Scientist: How does a nanobody hold a site that combines a strongly acidic loop, exposed strands and hydrophobic patches? The target is ferrous iron transport protein A from an Actinomycetes bacterium.

Target: MTISIGSRVKVRRDPDFGPGPWPAEPTATVIGPPQVVEGRNGALTTYWVEFDEPQTDADGDGPYATSQVLEKYLELEGA

Starting nanobody, numbered sequentially: EVQLVESGGGLVQAGGSLGLSCSASGLTFSLYNFGWYRQAPGKQREFVARIFGEVTIVYADTVKGRFTISRDNAKNTVYLQMNSLKPEDTAVYYCSSSRAGLERYWGQGTLVTVSS

This is the structural model for those sequences.
């Protein structure tokens, strides 16, 4: 599935990595085309997103305005 | 024993490129987040880039578009490709690893000097 630029998403956390990086599961806008990267079990699709509010990660680093995020952690708003 | 070993530092002229590597041992590599930090003389250590899990990435604004973080789980190695280097990129670069609920680990650092 291809997510369009401008799509509104919630960025879900990965429970296998504890609370982070985004424990609040923030809302964001997709700002770029899909990019494919090599994952442990084959190719993975990612997107760059811009957060509605800059995010601080679980180690206290940040704030970050944007991040590259796996498609599987993006929940489309209104889908 | 967890060990992170950086390599690839050196002297490079402004506008040049340099690739850093961080070899990790003593951990299950695929379960860790990794990052690059740097410390110039007389300054505090600053964030450069992080990769969370397999592919979630953030960059400091000062390096965005010029630096690329990546990981190779088969080689237990994290990379930082640095392009369009500037004298202000001169620093000791540190690799770091983290996992929720566990201590954060640091390498010994590798020196990058960018001359004008």
């Amino acid at each position: 599935m291809t997510i369009s630029i401008g799509s509104r998403v919630k960025v879900r956390r990965d429970p296998d990595f504890g609370p982070g990086p985004w424990p609040a599961e923030p809302t964001a806008t997709v700002i770029g085309p899909p990019q494919v990267v090599e994952g442990r079990n084959g190719a993975l699709t990612t997107y760059w997103v811009e957060f509605d509010e800059p995010q601080t990660d679980a180690d206290g680093d940040g704030p970050y305005a944007t991040s590259q995020v796996l498609e599987k952690y993006l929940e489309l708003e209104g889908a | 024993e967890v060990q992170l070993v950086e390599s690839g530092g050196g002297l490079v002229q402004a506008g040049g490129s340099l690739g850093l590597s961080c070899s990790a041992s003593g951990l299950t590599f695929s379960l860790y987040n990794f990052g690059w930090y740097r410390q110039a003389p007389g300054k505090q250590r600053e964030f450069v880039a992080r990769i969370f899990g397999e592919v979630t990435i953030v960059y400091a604004d000062t390096v965005k578009g010029r630096f690329t973080i990546s990981r190779d789980n088969a080689k237990n190695t994290v990379y930082l490709q640095m392009n369009s280097l500037k004298p202000e990129d001169t620093a000791v670069y540190y690799c770091s690893s983290s996992r929720a609920g566990l201590e954060r680990y640091w390498g010994q650092g590798t020196l990058v000097t960018v001359s004008s």

Colleague: It has to satisfy charges and backbone groups while covering nonpolar surface. The structures and binding effects here are all computed, not measured. Each mutant is compared with the parent, the best nanobody so far.

Scientist: In CDR2, binder I57 makes backbone hydrogen bonds with target S67 and Q68, and rests against Q68. Assume I57T were introduced. Is binding predicted to drop?

Colleague: Yes, it's predicted to drop, and no reliable pose emerges. Threonine has the same backbone, so the lost nonpolar bulk may be responsible.

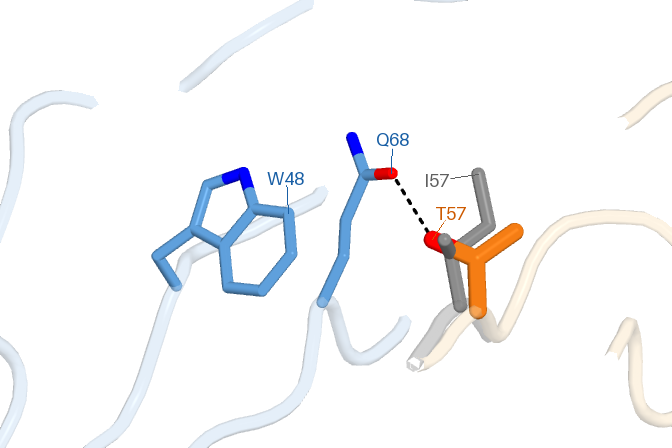
I57T near target W48 and Q68, with the old side chain gray, the new one orange and target residues blue. Throughout, dashed lines are the polar contacts of just the one model drawn; the discussion ignores those that don't recur across predictions.

Scientist: Binder S98, in CDR3, hydrogen-bonds to target D59. Could S98Y cost some grip?

Colleague: Yes, the predicted grip loosens, and the pose is uncertain. Tyrosine probably holds its hydroxyl too far out to replace serine's.

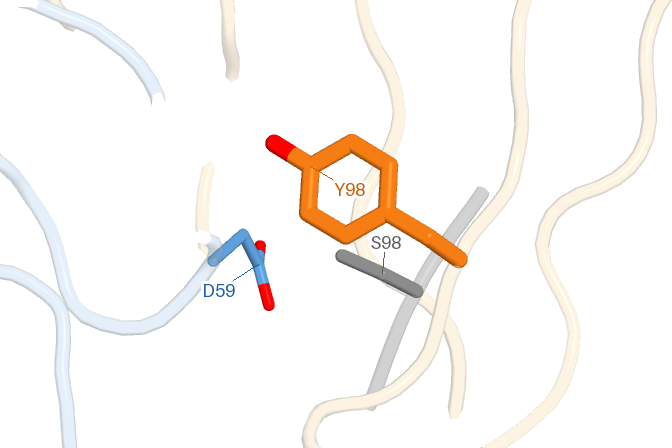
S98Y beside target D59.

Scientist: Binder R50, in CDR2, forms salt bridges with target D57, D59 and D61. True or false: R50L would boost affinity.

Colleague: False; predicted affinity falls sharply, with no dependable pose. Leucine presumably leaves the clustered carboxylates without their central countercharge.

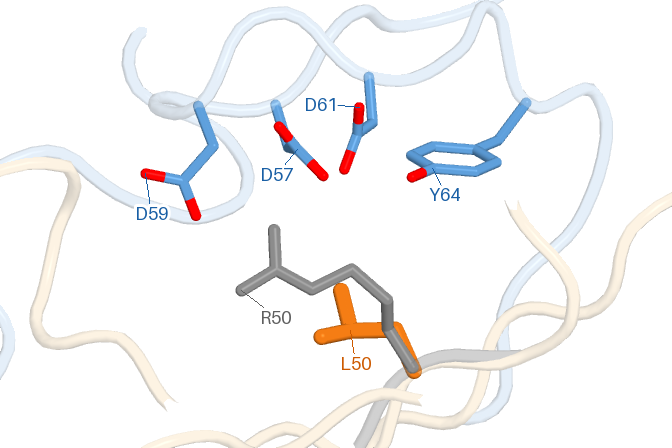
R50L overlaid on the parent's pose, with target D57, D59, D61 and Y64.

Scientist: Good or bad for binding: R50W, facing those same aspartates?

Colleague: Very bad, by prediction, and again the pose is unresolved. Bulk and an indole NH seem no replacement for positive charge.

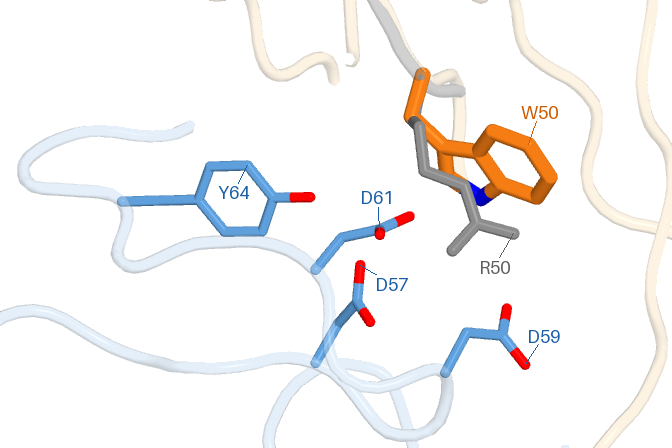
R50W overlaid on the parent's pose, with target D57, D59, D61 and Y64.

Scientist: Binder E54, in CDR2, lies against target G39, R40 and L44, and hydrogen-bonds to the R40 backbone. With E54D, is binding predicted to drop?

Colleague: Yes, it is. No convincing pose is found, but aspartate keeps the charge while losing a carbon, which suggests that reach matters.

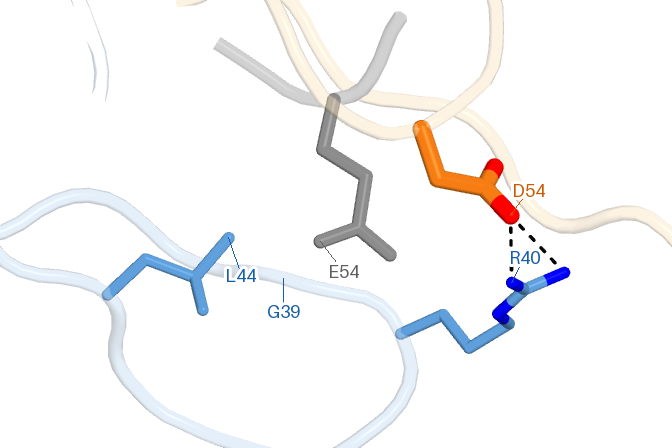
E54D near target G39, R40 and L44.

Scientist: Binder Y59, also in CDR2, leans on target W48. Could Y59T weaken the hold?

Colleague: No, the predicted hold stays about as before, and the parent is kept. Threonine only grazes W48, so that ring contact appears dispensable.

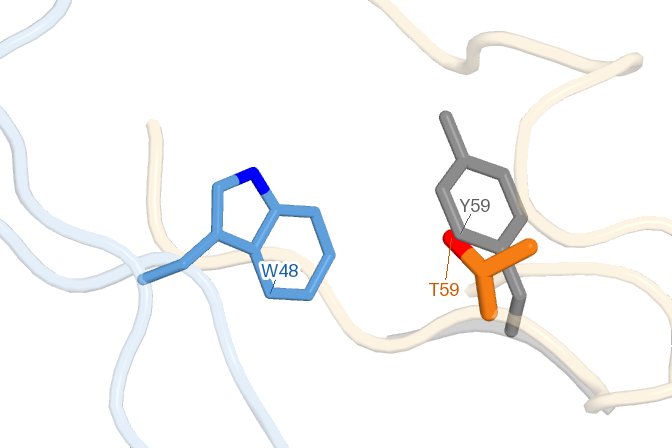
Y59T beside target W48.

Scientist: Binder T56, in CDR2, just brushes target P21, W22 and the stretch from S67 to L70. R104, in CDR3, forms a salt bridge with target D61. True or false: T56R with R104N would boost affinity.

Colleague: False; predicted affinity goes down, and the placement is uncertain. Arginine may crowd position 56, and asparagine cannot make a salt bridge, but their effects can't be separated.

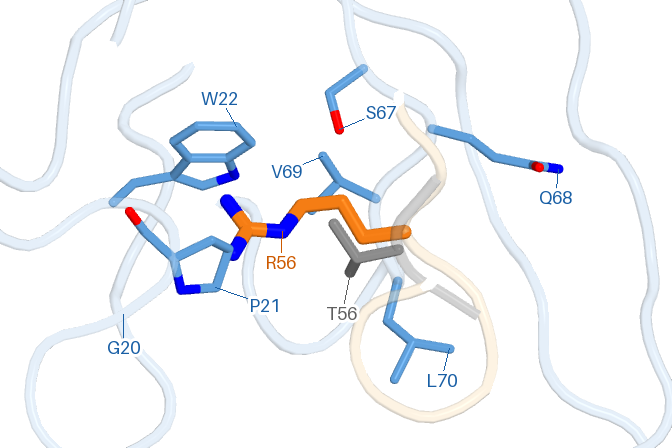
T56R overlaid on the parent's pose, with target G20, P21, W22 and S67 to L70.

Scientist: Binder V55, in CDR2, nestles against target V37, T46 and L70. Good or bad: V55A together with R50L, at the position bridging the aspartates?

Colleague: Bad, in the prediction, with no trustworthy pose. R50L is harmful alone, so this says little about alanine.

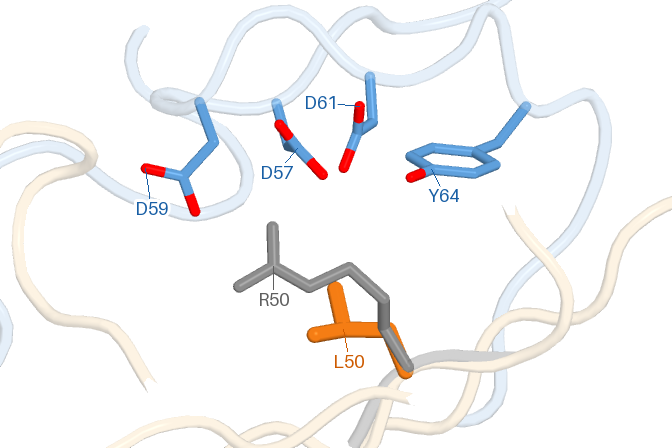
R50L from the double mutant, overlaid on the parent's pose, with target D57, D59, D61 and Y64.

Scientist: Binder F52, in CDR2, sits against target P21 and D57. Assume F52L were introduced. Is binding predicted to drop?

Colleague: No, it's predicted to rise, and this mutant becomes the parent. Leucine keeps both contacts and adds target W22. Binder N33 gains a hydrogen bond to target D59, while binder R50 and T56 settle against target D61 and P21, respectively. The smaller side chain may let the surfaces fit more closely.

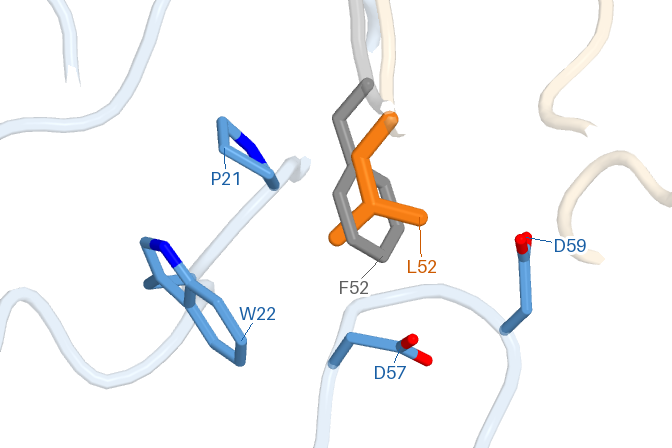
F52L among target P21, W22, D57 and D59.

Scientist: In this parent, binder I57 still bonds through its backbone to target S67 and Q68, and binder S98 touches and hydrogen-bonds to target D59. Could I57T with S98G cost some grip?

Colleague: Yes, the predicted grip loosens greatly, leaving no credible pose. Glycine has no hydroxyl to offer D59, though I57T could account for the loss.

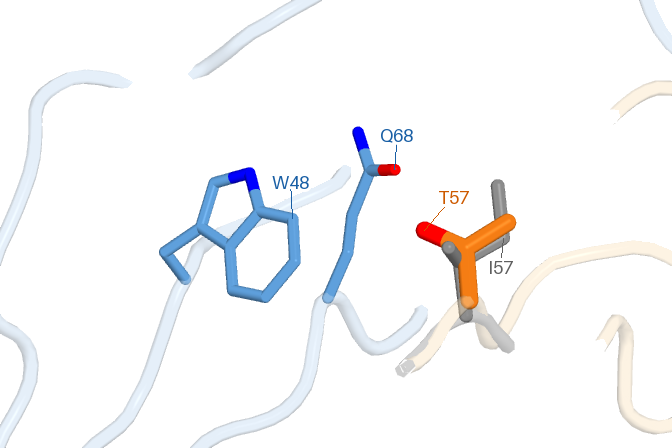
I57T from the double mutant, overlaid on the parent's pose, with target W48 and Q68.

Scientist: Binder R104 now bonds to the target's D59 backbone as well as bridging to D61. True or false: R104N, with I57Q beside target Q68, would boost affinity.

Colleague: False; predicted affinity drops steeply, and the pose is unclear. One substitution removes a charge and the other a branched hydrophobic group that suits strands. Either could be responsible.

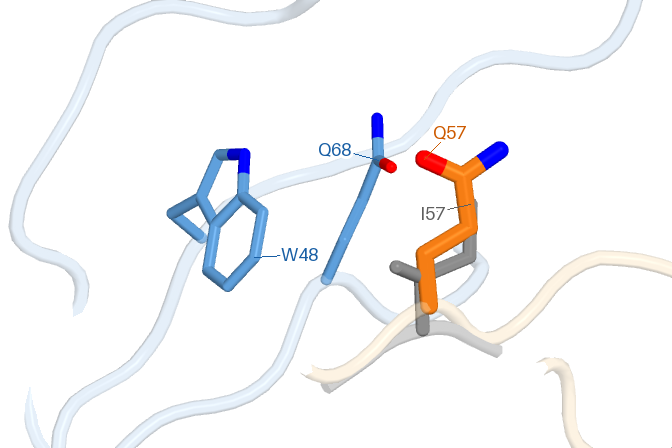
I57Q overlaid on the parent's pose, with target W48 and Q68.

Scientist: Good or bad: I57T alone in this parent, where the backbone pairs with target Q68?

Colleague: Very bad, as modelled, with no reliable pose. It suffices for a large loss without S98G. Threonine is branched like isoleucine, so branching alone seems insufficient.

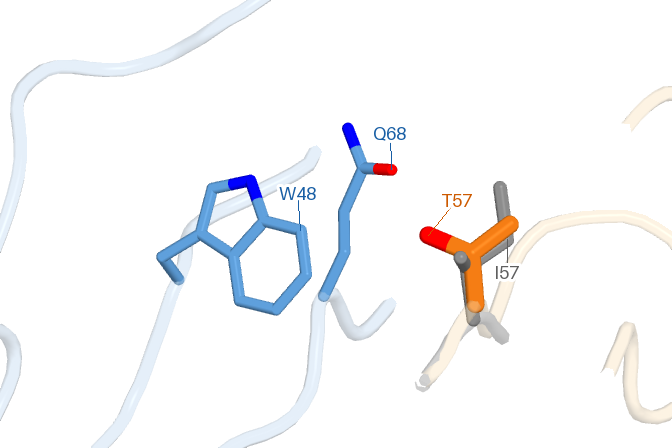
I57T overlaid on the parent's pose, with target W48 and Q68.

Scientist: Binder L52 touches target P21, W22 and D57. With L52I, is binding predicted to drop?

Colleague: Yes, by a large margin, and the pose becomes doubtful. The two are isomers, which points to shape. Isoleucine branches nearer the backbone than leucine or phenylalanine, and may fit poorly.

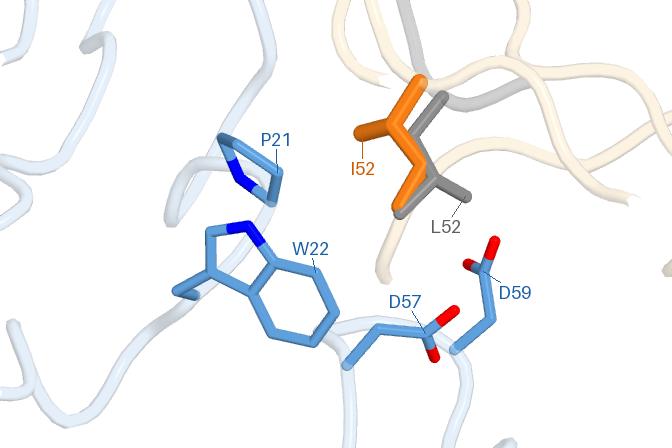
L52I among target P21, W22, D57 and D59.

Scientist: Could I57T, next to target S67 and Q68, loosen the grip when joined by Y59F, at the contact with target W48?

Colleague: Yes, the predicted grip loosens, though less than with I57T alone. Threonine keeps the backbone bonds and adds a hydrogen bond to Q68, and phenylalanine still meets W48. Elsewhere, binder Y37 loses its hydrogen bond to target D61, and binder E54 leaves target L44. Those losses may outweigh the new bond, but the contacts don't explain why Y59F softens the drop.

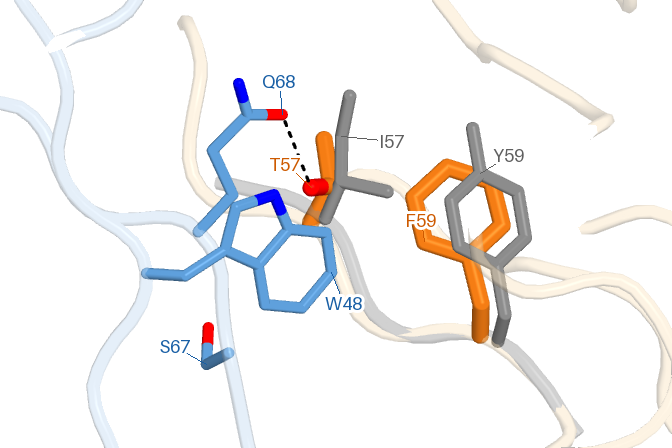
I57T and Y59F with target W48, S67 and Q68.

Scientist: Binder R50 still bridges the target's aspartates and presses on D61, while binder V55 touches target V37, T46 and L70. True or false: R50K with V55Y would boost affinity.

Colleague: True, predicted affinity climbs greatly, and this becomes the parent. Lysine keeps the salt bridges but loses the packing on D61. Tyrosine lies on V37 and L70 without T46, and binder L52 loses target W22. A compact charge may suit the loop, or a broad ring the hydrophobic patch. The contacts don't explain so large a gain, and neither substitution can be credited alone.

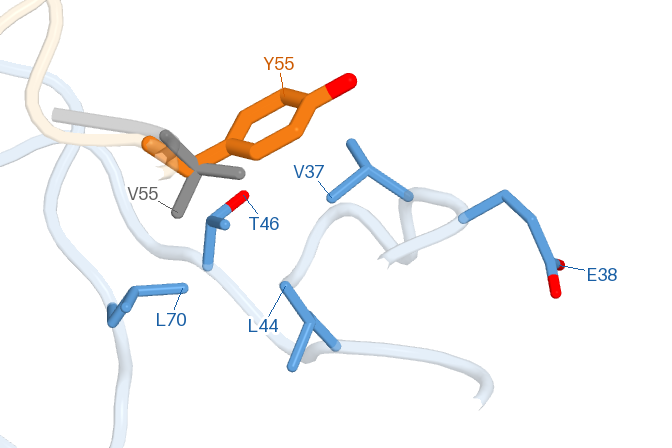
V55Y near target V37, E38, L44, T46 and L70.

Scientist: Binder L52 now touches target P21 and D57, and binder R104 bridges to target D61. Good or bad: L52F with R104W?

Colleague: Very bad, by prediction. Phenylalanine keeps leucine's contacts, while tryptophan rests on target D59 without the salt bridge. A backbone hydrogen bond to D59 shifts from binder A100 to G101. Lost charge and the reversal of F52L may both contribute.

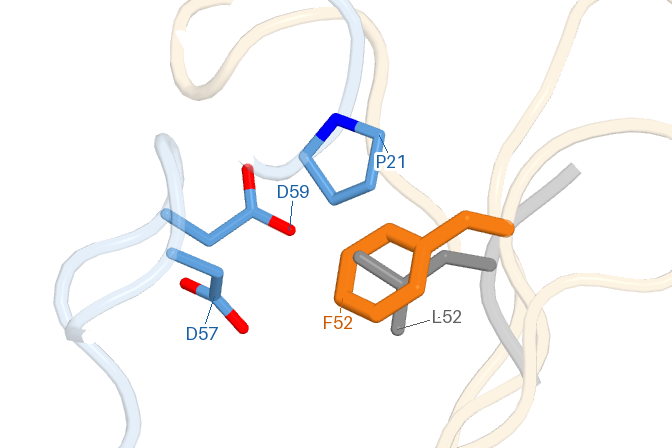
L52F near target P21, D57 and D59.

Scientist: Which design comes out best overall?

Colleague: The one carrying R50K, F52L and V55Y. It is predicted to bind far better than the start, although its modelled interface is only moderately certain.

Final nanobody: EVQLVESGGGLVQAGGSLGLSCSASGLTFSLYNFGWYRQAPGKQREFVAKILGEYTIVYADTVKGRFTISRDNAKNTVYLQMNSLKPEDTAVYYCSSSRAGLERYWGQGTLVTVSS

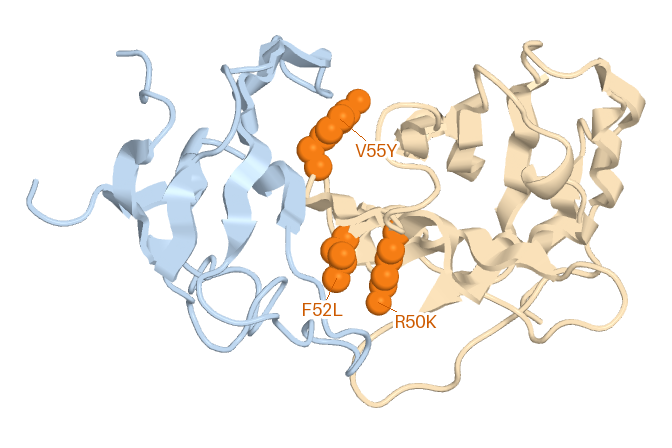
The final complex, with the target pale blue, the binder pale orange and side chains that differ from the start as orange spheres.

Scientist: So what does this target want from a binder?

Colleague: The predictions favor positive charge at binder position 50, facing target D57, D59 and D61, with binder R104, S98 and N33 adding polar contacts to that loop. They favor leucine at 52 against target P21, isoleucine at 57 along the target strand, and glutamate at 54 reaching the target's R40 backbone. Tyrosine at 55 suits target V37 and L70, at least alongside lysine at 50. Binder F47 and V58 cover target Y64, though they are untested, and position 59 tolerates losing its ring.

They disfavor a neutral residue at 50, isoleucine at 52, aspartate at 54, threonine at 57 and tyrosine at 98. Removing the charge at 104 also looks risky, although that evidence comes only from double mutants.